Researcher: The target is the TonB family C-terminal domain from Enterobacterales: MSGHQGWQSEVHQRIAKTKRYPRAALRYRSTGVSHIKVVLDSRGQVIAASLLNSSGTKILDKEALATISRAAPFPTPPETLLVDGRVEFIAPIVFDTTSI

The starting antibody Fv, numbered sequentially along each chain, is: VH: EVQLVQSGAEVKKPGASVKVSCKASGFLSITFPTHWVRQRPGQGLEWIGWIYELLGFTMFDPKFQGKARITVDASISTAYLELSRLRSDDTAVYYCSRTFLYYWGQGTLVTVSS VL: AVVMTQTPLSLPVTLGQPASISCKSSQSFDDGTIGDDLNWFQQRPGQSPKRLIYLTSYRSSGVPDRFSGSGSGTDFTLKISRVEAEDLGVYYCWQITSISSTFGQGTKLEIK

Structure prediction before any mutation:
């Protein structure tokens, strides 16, 4: 696994581990994908996170942002990915009832 | 070295379509969205839309919805902007940009005249 | 849709003096967003735009420290502590959100 693909995989796994399905969203069977712009510093700390594409449900979107905050620090970004000591990326946060 | 190199100037008639290319080099495998921005003569910057190929996700400014298409050919690291039903007020320089507008192409002049 | 309003649209300056440009967003979000992702761009005549500032206050690589950004929520400011001839051009703010991506109208920085 290359360094970039390995890091992306670690980031995805960290998010998946940290994600929580909100009880209210489960009650209404809400599903979707929130896309969050994330900026990390060179140590993997979150210095910015914002919603770029809604899941369709505010409750899921709020949890997606909370997931990014709780998942910090992320795995240390490879130096080759850093621009001005930071990495910017989009994280999909998937809410799918089949994985509960 | 990180570079975005765009295709050359185009002259089109009203009603035609144009496809502008943006070839990326020096970018690493982690994908950043490709944005398209235009600038009409003597005017400001207008965001058109972006594509995040890794996730299959696009977004457009509402005034370009249905007029613009953004695609990527990953095998040659090239993004494309296609505009249909061109009008004279589509005459502009069209820029591609990556890494949330940190890297910019040199711009492509598209002239639409009868 | 979110509107980004810059003031002034034209800013005559004397070299060596400070300059200040305002950008106001028509909407802010109270949704768990971390940081304000407000960006500033410089466009010199005949050139592609250049990102000066991202995340409100972080200077991009190679940007002189006479440029500074500040603000939060809906109100943001770009300052140049001492204007130099190379700073002449047009300045744009930009923000992308889940409902829009919009540049301000631009502020032309020019000699008095």
């Amino acid at each position: 696994m290359s360094g970039h693909q390995g890091w992306q995989s670690e980031v995805h796994q960290r998010i998946a581990k940290t994600k929580r399905y909100p009880r209210a969203a489960l009650r209404y069977r809400s599903t979707g994908v929130s896309h969050i712009k994330v900026v990390l510093d060179s140590r993997g700390q979150v210095i910015a996170a914002s919603l770029l594409n809604s899941s369709g449900t505010k409750i899921l979107d709020k949890e997606a942002l909370a997931t990014i905050s709780r998942a910090a620090p992320f795995p240390t970004p490879p130096e080759t990915l850093l621009v001005d000591g930071r990495v910017e990326f989009i994280a999909p946060i998937v809410f799918d009832t089949t994985s509960i | 070295e990180v570079q975005l190199v765009q295709s050359g100037a185009e002259v089109k008639k009203p009603g035609a379509s144009v496809k502008v290319s943006c070839k990326a080099s020096g970018f690493l495998s982690i994908t950043f969205p490709t944005h398209w921005v235009r600038q009409r003569p003597g005017q400001g910057l207008e965001w058109i839309g972006w594509i995040y190929e890794l996730l299959g996700f696009t977004m457009f400014d509402p005034k370009f919805q249905g007029k613009a298409r953004i695609t990527v050919d990953a095998s040659i690291s090239t993004a494309y902007l296609e505009l249909s039903r061109l009008r004279s007020d589509d005459t502009a320089v069209y820029y591609c940009s990556r890494t949330f507008l940190y890297y910019w192409g040199q711009g492509t002049l598209v002239t639409v005249s009868s | 849709a979110v509107v980004m309003t810059q003031t002034p649209l034209s800013l005559p300056v004397t070299l060596g003096q400070p300059a200040s440009i305002s950008c106001k967003s028509s909407q802010s979000f109270d949704d768990g967003t971390i940081g304000d992702d407000l960006n500033w761009f410089q466009q010199r005549p005949g050139q592609s735009p250049k990102r000066l500032i991202y995340l409100t206050s972080y200077r991009s690589s190679g940007v002189p420290d006479r440029f500074s950004g500040s603000g939060s929520g809906t109100d943001f400011t770009l300052k140049i502590s001492r204007v130099e001839a190379e700073d002449l051009g047009v300045y744009y703010c930009w923000q992308i959100t889940s409902i829009s991506s919009t540049f301000g109208q631009g502020t032309k920085l020019e000699i008095k």

Modeller: Every structure and binding change here is a computed prediction, with nothing measured.

Researcher: What does heavy L28F/F57H do?

Modeller: It is predicted to be neutral, so the starting design remains the parent. In CDR-H1, Leu28 rests against target His4 and Thr80, whereas Phe28 finds no stable partner. In CDR-H2, Phe57 lies against target Asn53, which His57 only grazes. Both contacts fade at no apparent cost, suggesting that neither contributes much.

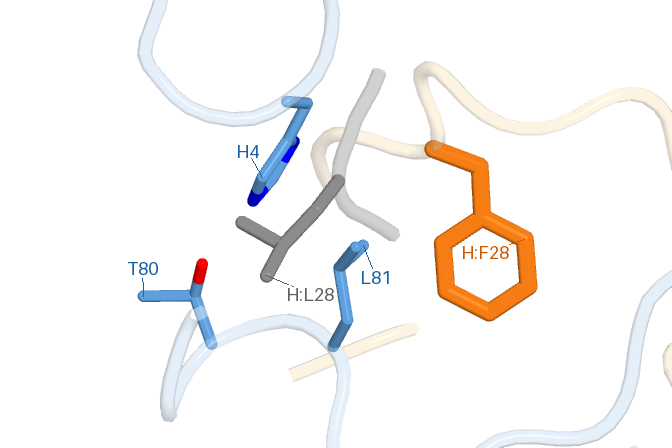
Heavy L28F near target His4, Thr80 and Leu81, with the old side chain gray, the new one orange and target residues blue. Dashes in these pictures mark polar contacts in a single prediction; some don't hold up in repeat predictions, and the text doesn't count them.

Researcher: How about heavy F100G/light D30Y?

Modeller: It is predicted to bind far worse and is dropped. Heavy Phe100, in CDR-H3, sits against Lys37, Leu52, Glu88 and Ile90 on the target's strands, while light Asp30, in CDR-L1, has no consistent contact. The variant cannot be placed on the target with confidence, so there are no new contacts to read. Removing a central aromatic ring is the likelier cause, but the edits are not separated.

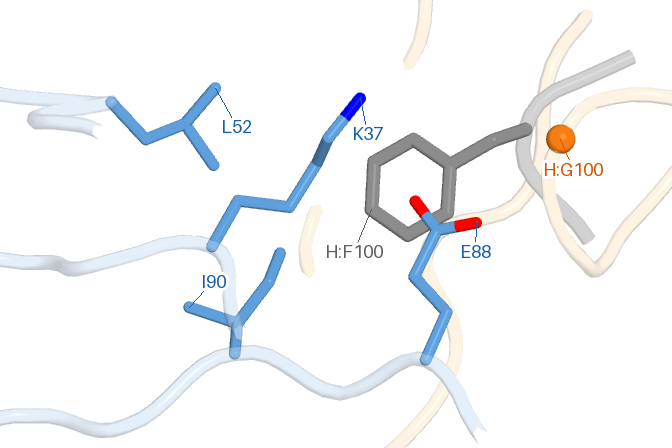
Heavy F100G with target Lys37, Leu52, Glu88 and Ile90.

Researcher: And heavy F57Y?

Modeller: The edit is neutral in silico and is not kept. Tyrosine leans on target Asn53 as phenylalanine does, and its hydroxyl picks up no hydrogen bond. Elsewhere, light Leu55 loses touch with target Ile47, without evident consequence.

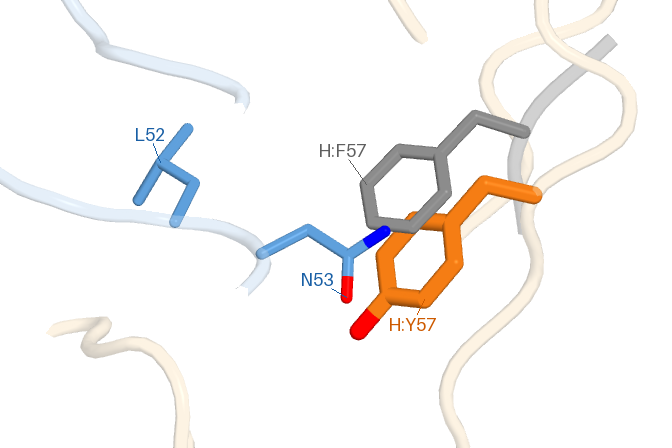
Heavy F57Y beside target Leu52 and Asn53.

Researcher: What comes of heavy F100W/Y103R, both in CDR-H3?

Modeller: Predicted binding is about the same, and the parent stands. Trp100 covers the same target residues as Phe100 and adds a hydrogen bond to Glu88. Tyr103 only brushes target Val83, and Arg103 holds no contact. Meanwhile, the salt bridge from light Arg51 to target Glu88 disappears, along with some packing elsewhere. The site seems to accept a larger ring, though the new bond may merely offset those losses.

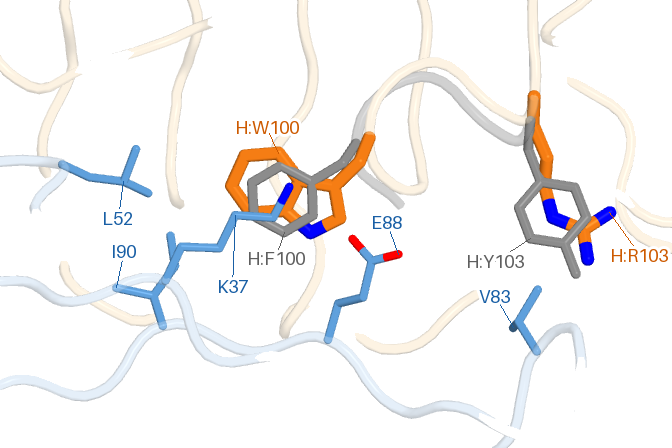
Heavy F100W/Y103R with target Lys37, Leu52, Val83, Glu88 and Ile90.

Researcher: What about heavy T99R, in the same loop?

Modeller: It is predicted to boost binding and becomes the parent. Thr99 scarcely reaches target Glu88. Arginine extends to lie against target Val83 and hydrogen-bonds to the backbone of Leu81 and Arg86. Its long chain offers packing surface and its guanidinium tip suits backbone carbonyls, which plausibly explains the gain. Heavy Leu28 gives up its contact with target Thr80.

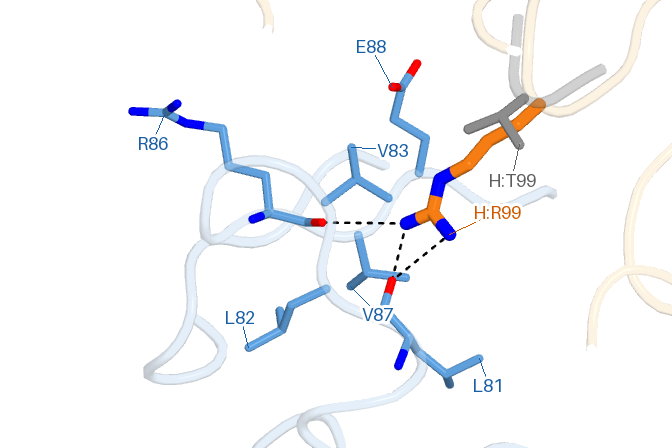
Heavy T99R among target Leu81, Val83, Arg86 and Glu88.

Researcher: How does light I34W fare?

Modeller: The prediction is neutral, so the parent is unchanged. Ile34, in CDR-L1, contacts target Ala48 and Ala49 and forms a backbone hydrogen bond with the latter. Tryptophan keeps all that and spreads onto target Val46, Ile47 and Ser69. Other contacts shift, with heavy Arg99 leaving target Val83. There is evidently room here, but covering more surface brings no net benefit.

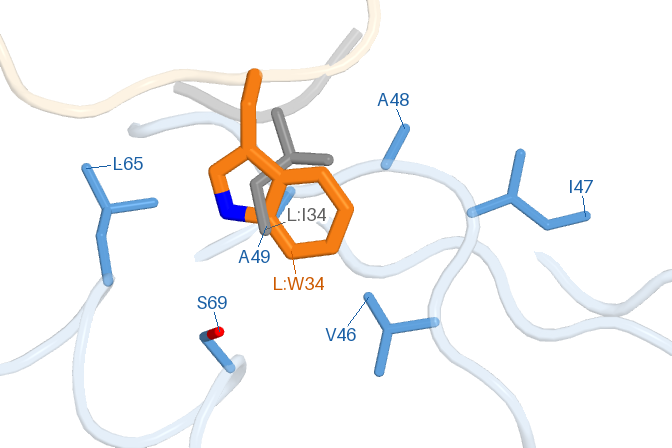
Light I34W with target Val46, Ile47, Ala48, Ala49 and Ser69.

Researcher: And light S98L, in CDR-L3?

Modeller: It performs like the parent in silico and is set aside. Ser98 touches target Leu51 and Leu52, pairing with the backbone of Leu51. Leucine moves that pairing to Leu52 and nestles against His35, Leu52 and Asn53. Heavy Phe100 and light Ile96 both lose target Leu52, so this looks like an exchange of comparable contacts.

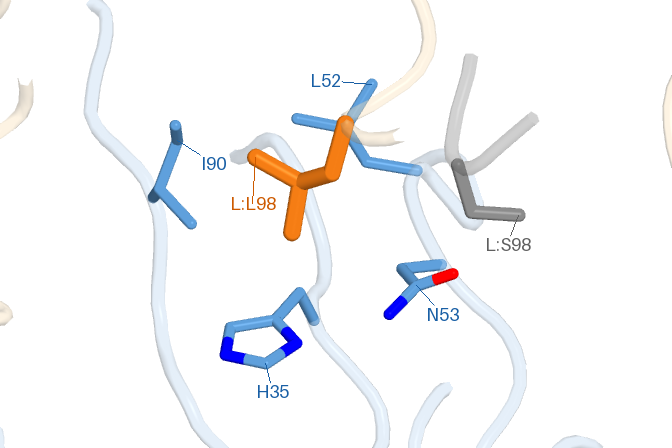
Light S98L near target His35, Leu52 and Asn53, with the old binder overlaid on the new pose.

Researcher: What happens with light D37A?

Modeller: It is predicted to be deleterious, and Asp37 stays. This CDR-L1 aspartate lies against target Lys37 and forms a salt bridge with it. Alanine is short and uncharged, and makes no lasting contact. Heavy Arg99 also slips off target Val83, but that happens in neutral designs too, so the lost charge pair is the more likely explanation.

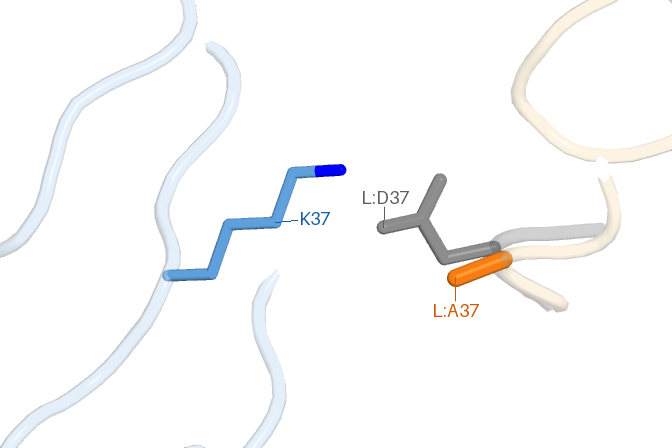
Light D37A opposite target Lys37.

Researcher: What does light T97S do?

Modeller: It outperforms the parent in silico and is carried forward with heavy T99R. Threonine and serine at this CDR-L3 position both just skim target Leu51 and Leu52. Nearby, light Asp30 gains a contact with target Leu51, while light Ser98 loses one with Leu52. Removing a methyl group may let the loops settle differently, but the contacts offer no clear explanation.

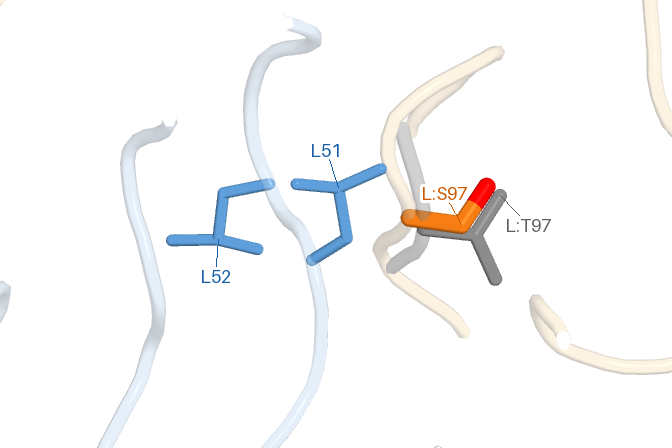
Light T97S beside target Leu51 and Leu52.

Researcher: And light S97Y at that position?

Modeller: The design is predicted to bind much worse, so serine is retained. Tyrosine presses on target Leu51, which serine hardly reaches, and light Ser98 and Ile99 gain backbone hydrogen bonds to target Leu52. However, heavy Phe100 loses target Leu52, light Asp30 loses Leu51, and heavy Arg99 loses its bond to the Arg86 backbone. The ring probably disturbs the surrounding fit, consistent with serine, threonine and tyrosine faring progressively worse as size increases.

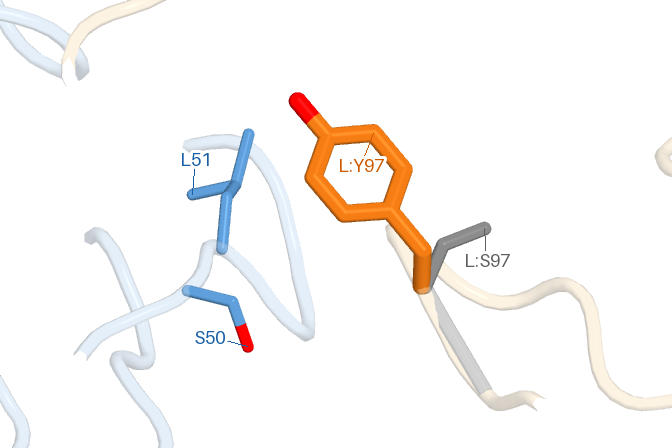
Light S97Y next to target Ser50 and Leu51.

Researcher: How about heavy F57L?

Modeller: Predicted binding hardly moves, and the edit is not adopted. Leucine contacts target His35, whereas phenylalanine contacts Asn53. With histidine and tyrosine also tolerated, this position appears permissive and does not need a ring.

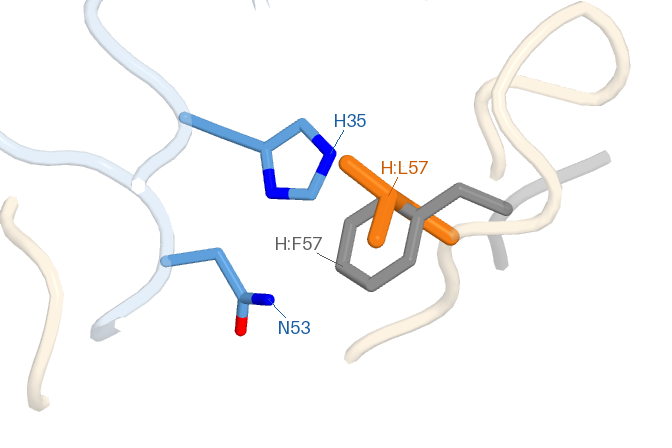
Heavy F57L with target His35 and Asn53.

Researcher: What if the edits are heavy F57L/R99L?

Modeller: Together they are predicted to be neutral, leaving the parent in place. Leu57 again trades target Asn53 for His35. Leu99 lacks arginine's hydrogen bond to the target Arg86 backbone, but keeps Val83 and also packs against Glu88. Since F57L alone is neutral, leucine seems an adequate substitute at 99. Reaching the target may therefore matter more there than positive charge.

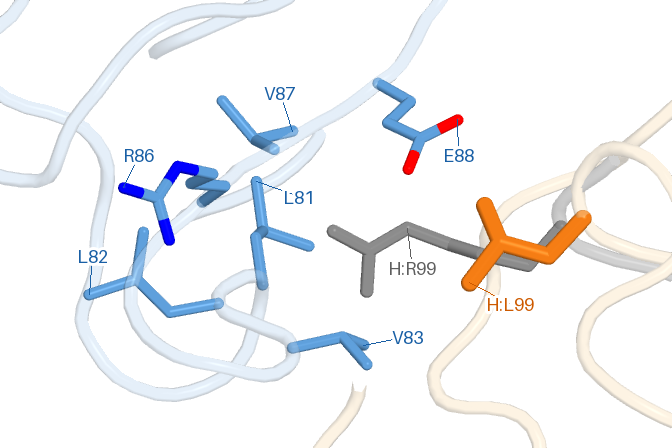
Heavy R99L among target Leu81, Val83, Arg86 and Glu88.

Researcher: And heavy R99A/light D30Y?

Modeller: This pair underperforms in silico and is discarded. Heavy Ala99 loses both target Val83 and the Arg86 backbone bond, while light Tyr30 contacts target Leu51 just as aspartate does. A new bond from heavy Tyr52 to the target Ile90 backbone does not make up the difference. The result fits a need for reach at 99, but D30Y is never seen alone and could share the blame.

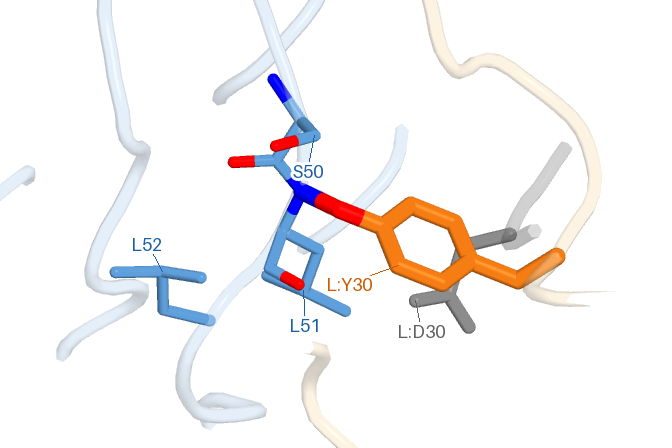
Light D30Y near target Ser50, Leu51 and Leu52.

Researcher: What about heavy S29K, in CDR-H1?

Modeller: It is predicted to leave binding essentially unchanged, and is not kept. Neither serine nor lysine engages the target steadily, so the added charge has no partner. Light Ile34 picks up target Ser69, with no apparent benefit.

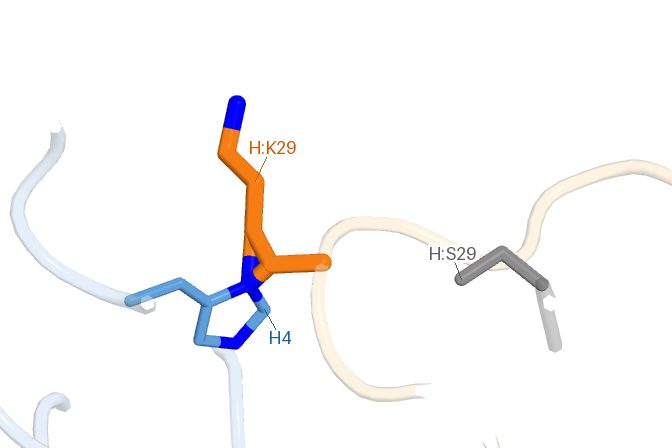
Heavy S29K near target His4, with the old binder superimposed on the new pose.

Researcher: How does heavy Y52L/L55D, in CDR-H2, turn out?

Modeller: It is predicted to be beneficial, and both edits enter the parent. Tyr52 rests on target Ile90, while Leu52 spans Ile90 and Pro92. Position 55 leaves target Pro92, and its aspartate hydrogen-bonds to His35. Leucine thus covers the nonpolar patch while a carboxylate serves the histidine, a plausible division of labor, though neither edit can be credited alone.

CDR-H1 also gains contacts: heavy Phe27 meets target His4, Ser29 hydrogen-bonds to Gln8, and Thr31 meets Phe89. In exchange, heavy Arg99 lets go of target Val83 and Arg86, and light Ser61 loses its bond to Asp84.

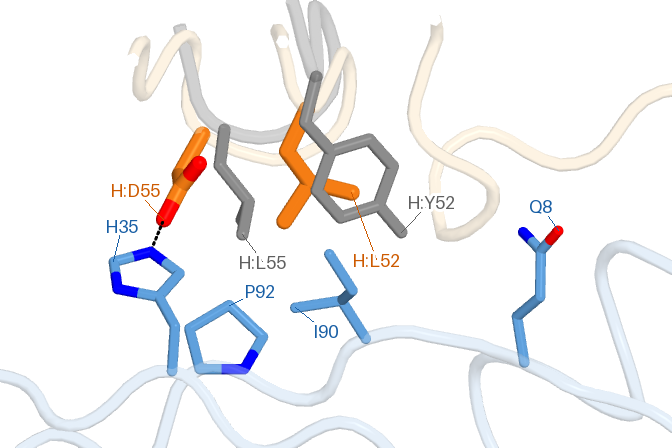
Heavy Y52L/L55D with target Gln8, His35, Ile90 and Pro92.

Researcher: What does heavy S29V/light I34Y do?

Modeller: It comes out level with the parent in silico and is passed over. Heavy Val29 replaces the hydrogen bond to target Gln8 with packing. Light Tyr34 keeps target Ala48, adds Val46 and Ile47, and hydrogen-bonds to Ser69, but loses the backbone bond to Ala49. Heavy Arg99 gains a salt bridge with target Glu88, while heavy-chain contacts with His4 and Phe89 drop away. The gains and losses appear to cancel.

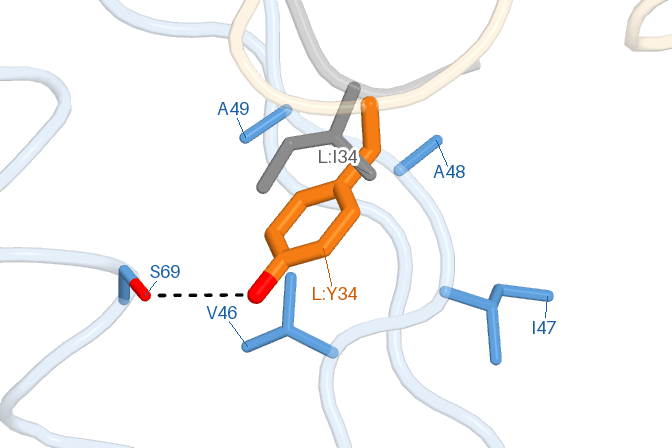
Light I34Y with target Val46, Ile47, Ala48, Ala49 and Ser69.

Researcher: And heavy F27I?

Modeller: A neutral result is predicted, so Phe27 remains. Its ring lies against target His4 and Leu81, both in helices, while isoleucine touches Thr80 instead. This part of CDR-H1 seems able to use either hydrophobic contact.

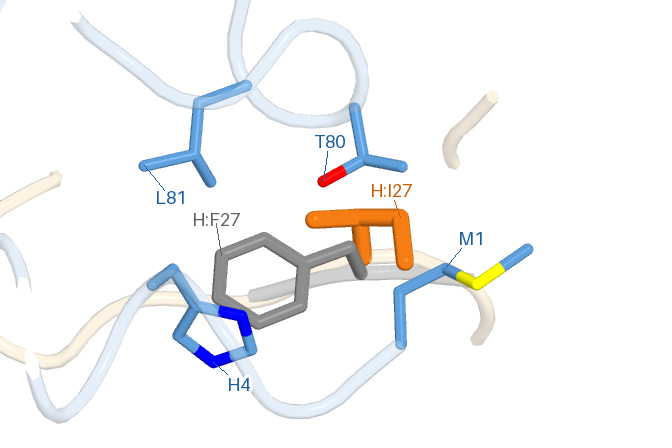
Heavy F27I near target His4, Thr80 and Leu81.

Researcher: What about light G32F, in CDR-L1?

Modeller: It is predicted to bind about as well as the parent and is not taken up. Glycine makes only glancing contact with target Ala49 and Leu65. Phenylalanine bonds to the target Leu51 backbone and lies against Leu51, Lys58, Asp61 and Lys62. However, light Asp30 loses target Leu51, and light Asp37 loses its packing against Lys37. The new patch is mostly charged and may offer a nonpolar ring little reward.

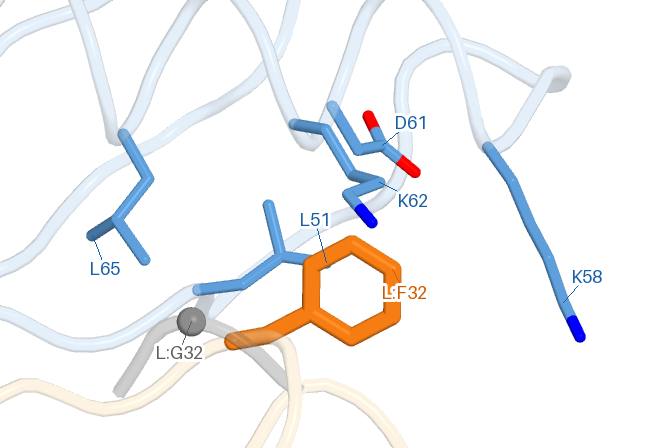
Light G32F with target Leu51, Lys58, Asp61, Lys62 and Leu65.

Researcher: Which design is best overall?

Modeller: The one carrying heavy Y52L/L55D/T99R and light T97S. It is predicted to bind far better than the start, with a confidently modelled interface: VH: EVQLVQSGAEVKKPGASVKVSCKASGFLSITFPTHWVRQRPGQGLEWIGWILELDGFTMFDPKFQGKARITVDASISTAYLELSRLRSDDTAVYYCSRRFLYYWGQGTLVTVSS VL: AVVMTQTPLSLPVTLGQPASISCKSSQSFDDGTIGDDLNWFQQRPGQSPKRLIYLTSYRSSGVPDRFSGSGSGTDFTLKISRVEAEDLGVYYCWQISSISSTFGQGTKLEIK

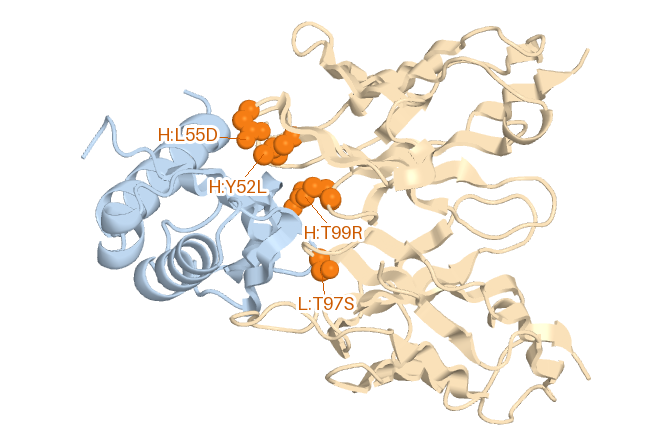
The whole final complex, with the target pale blue, the binder pale orange and side chains that differ from the start as orange spheres.

Researcher: So what does this target want from a binder?

Modeller: The predictions favor nonpolar cover on the target's strands, supported by well-placed polar partners. An aromatic at heavy 100 covers target Lys37, Leu52, Glu88 and Ile90, with heavy Trp50 also on Leu52 and Ile90. Heavy Leu52 and Asp55 are favored as a pair, serving target Ile90, Pro92 and His35. Heavy 99 suits a side chain, arginine or leucine, that reaches the target's Leu81 to Glu88 segment.

On the light chain, the predictions favor an acid at 37 for target Lys37 and a small serine at 97. Light Arg51 pairs with target Glu88, and light Ile34 and Ser98 bond to the backbone of Ala49 and Leu51, although each of these bonds is absent in some neutral design.

Avoid bulk at light 97 and losing the acid at light 37. Shrinking heavy 99 or 100 also looks risky, though both results are confounded with light D30Y. Heavy 27, 28, 29 and 57 and light 32, 34 and 98 tolerate the replacements tried, but extra contact there does not by itself improve predicted binding.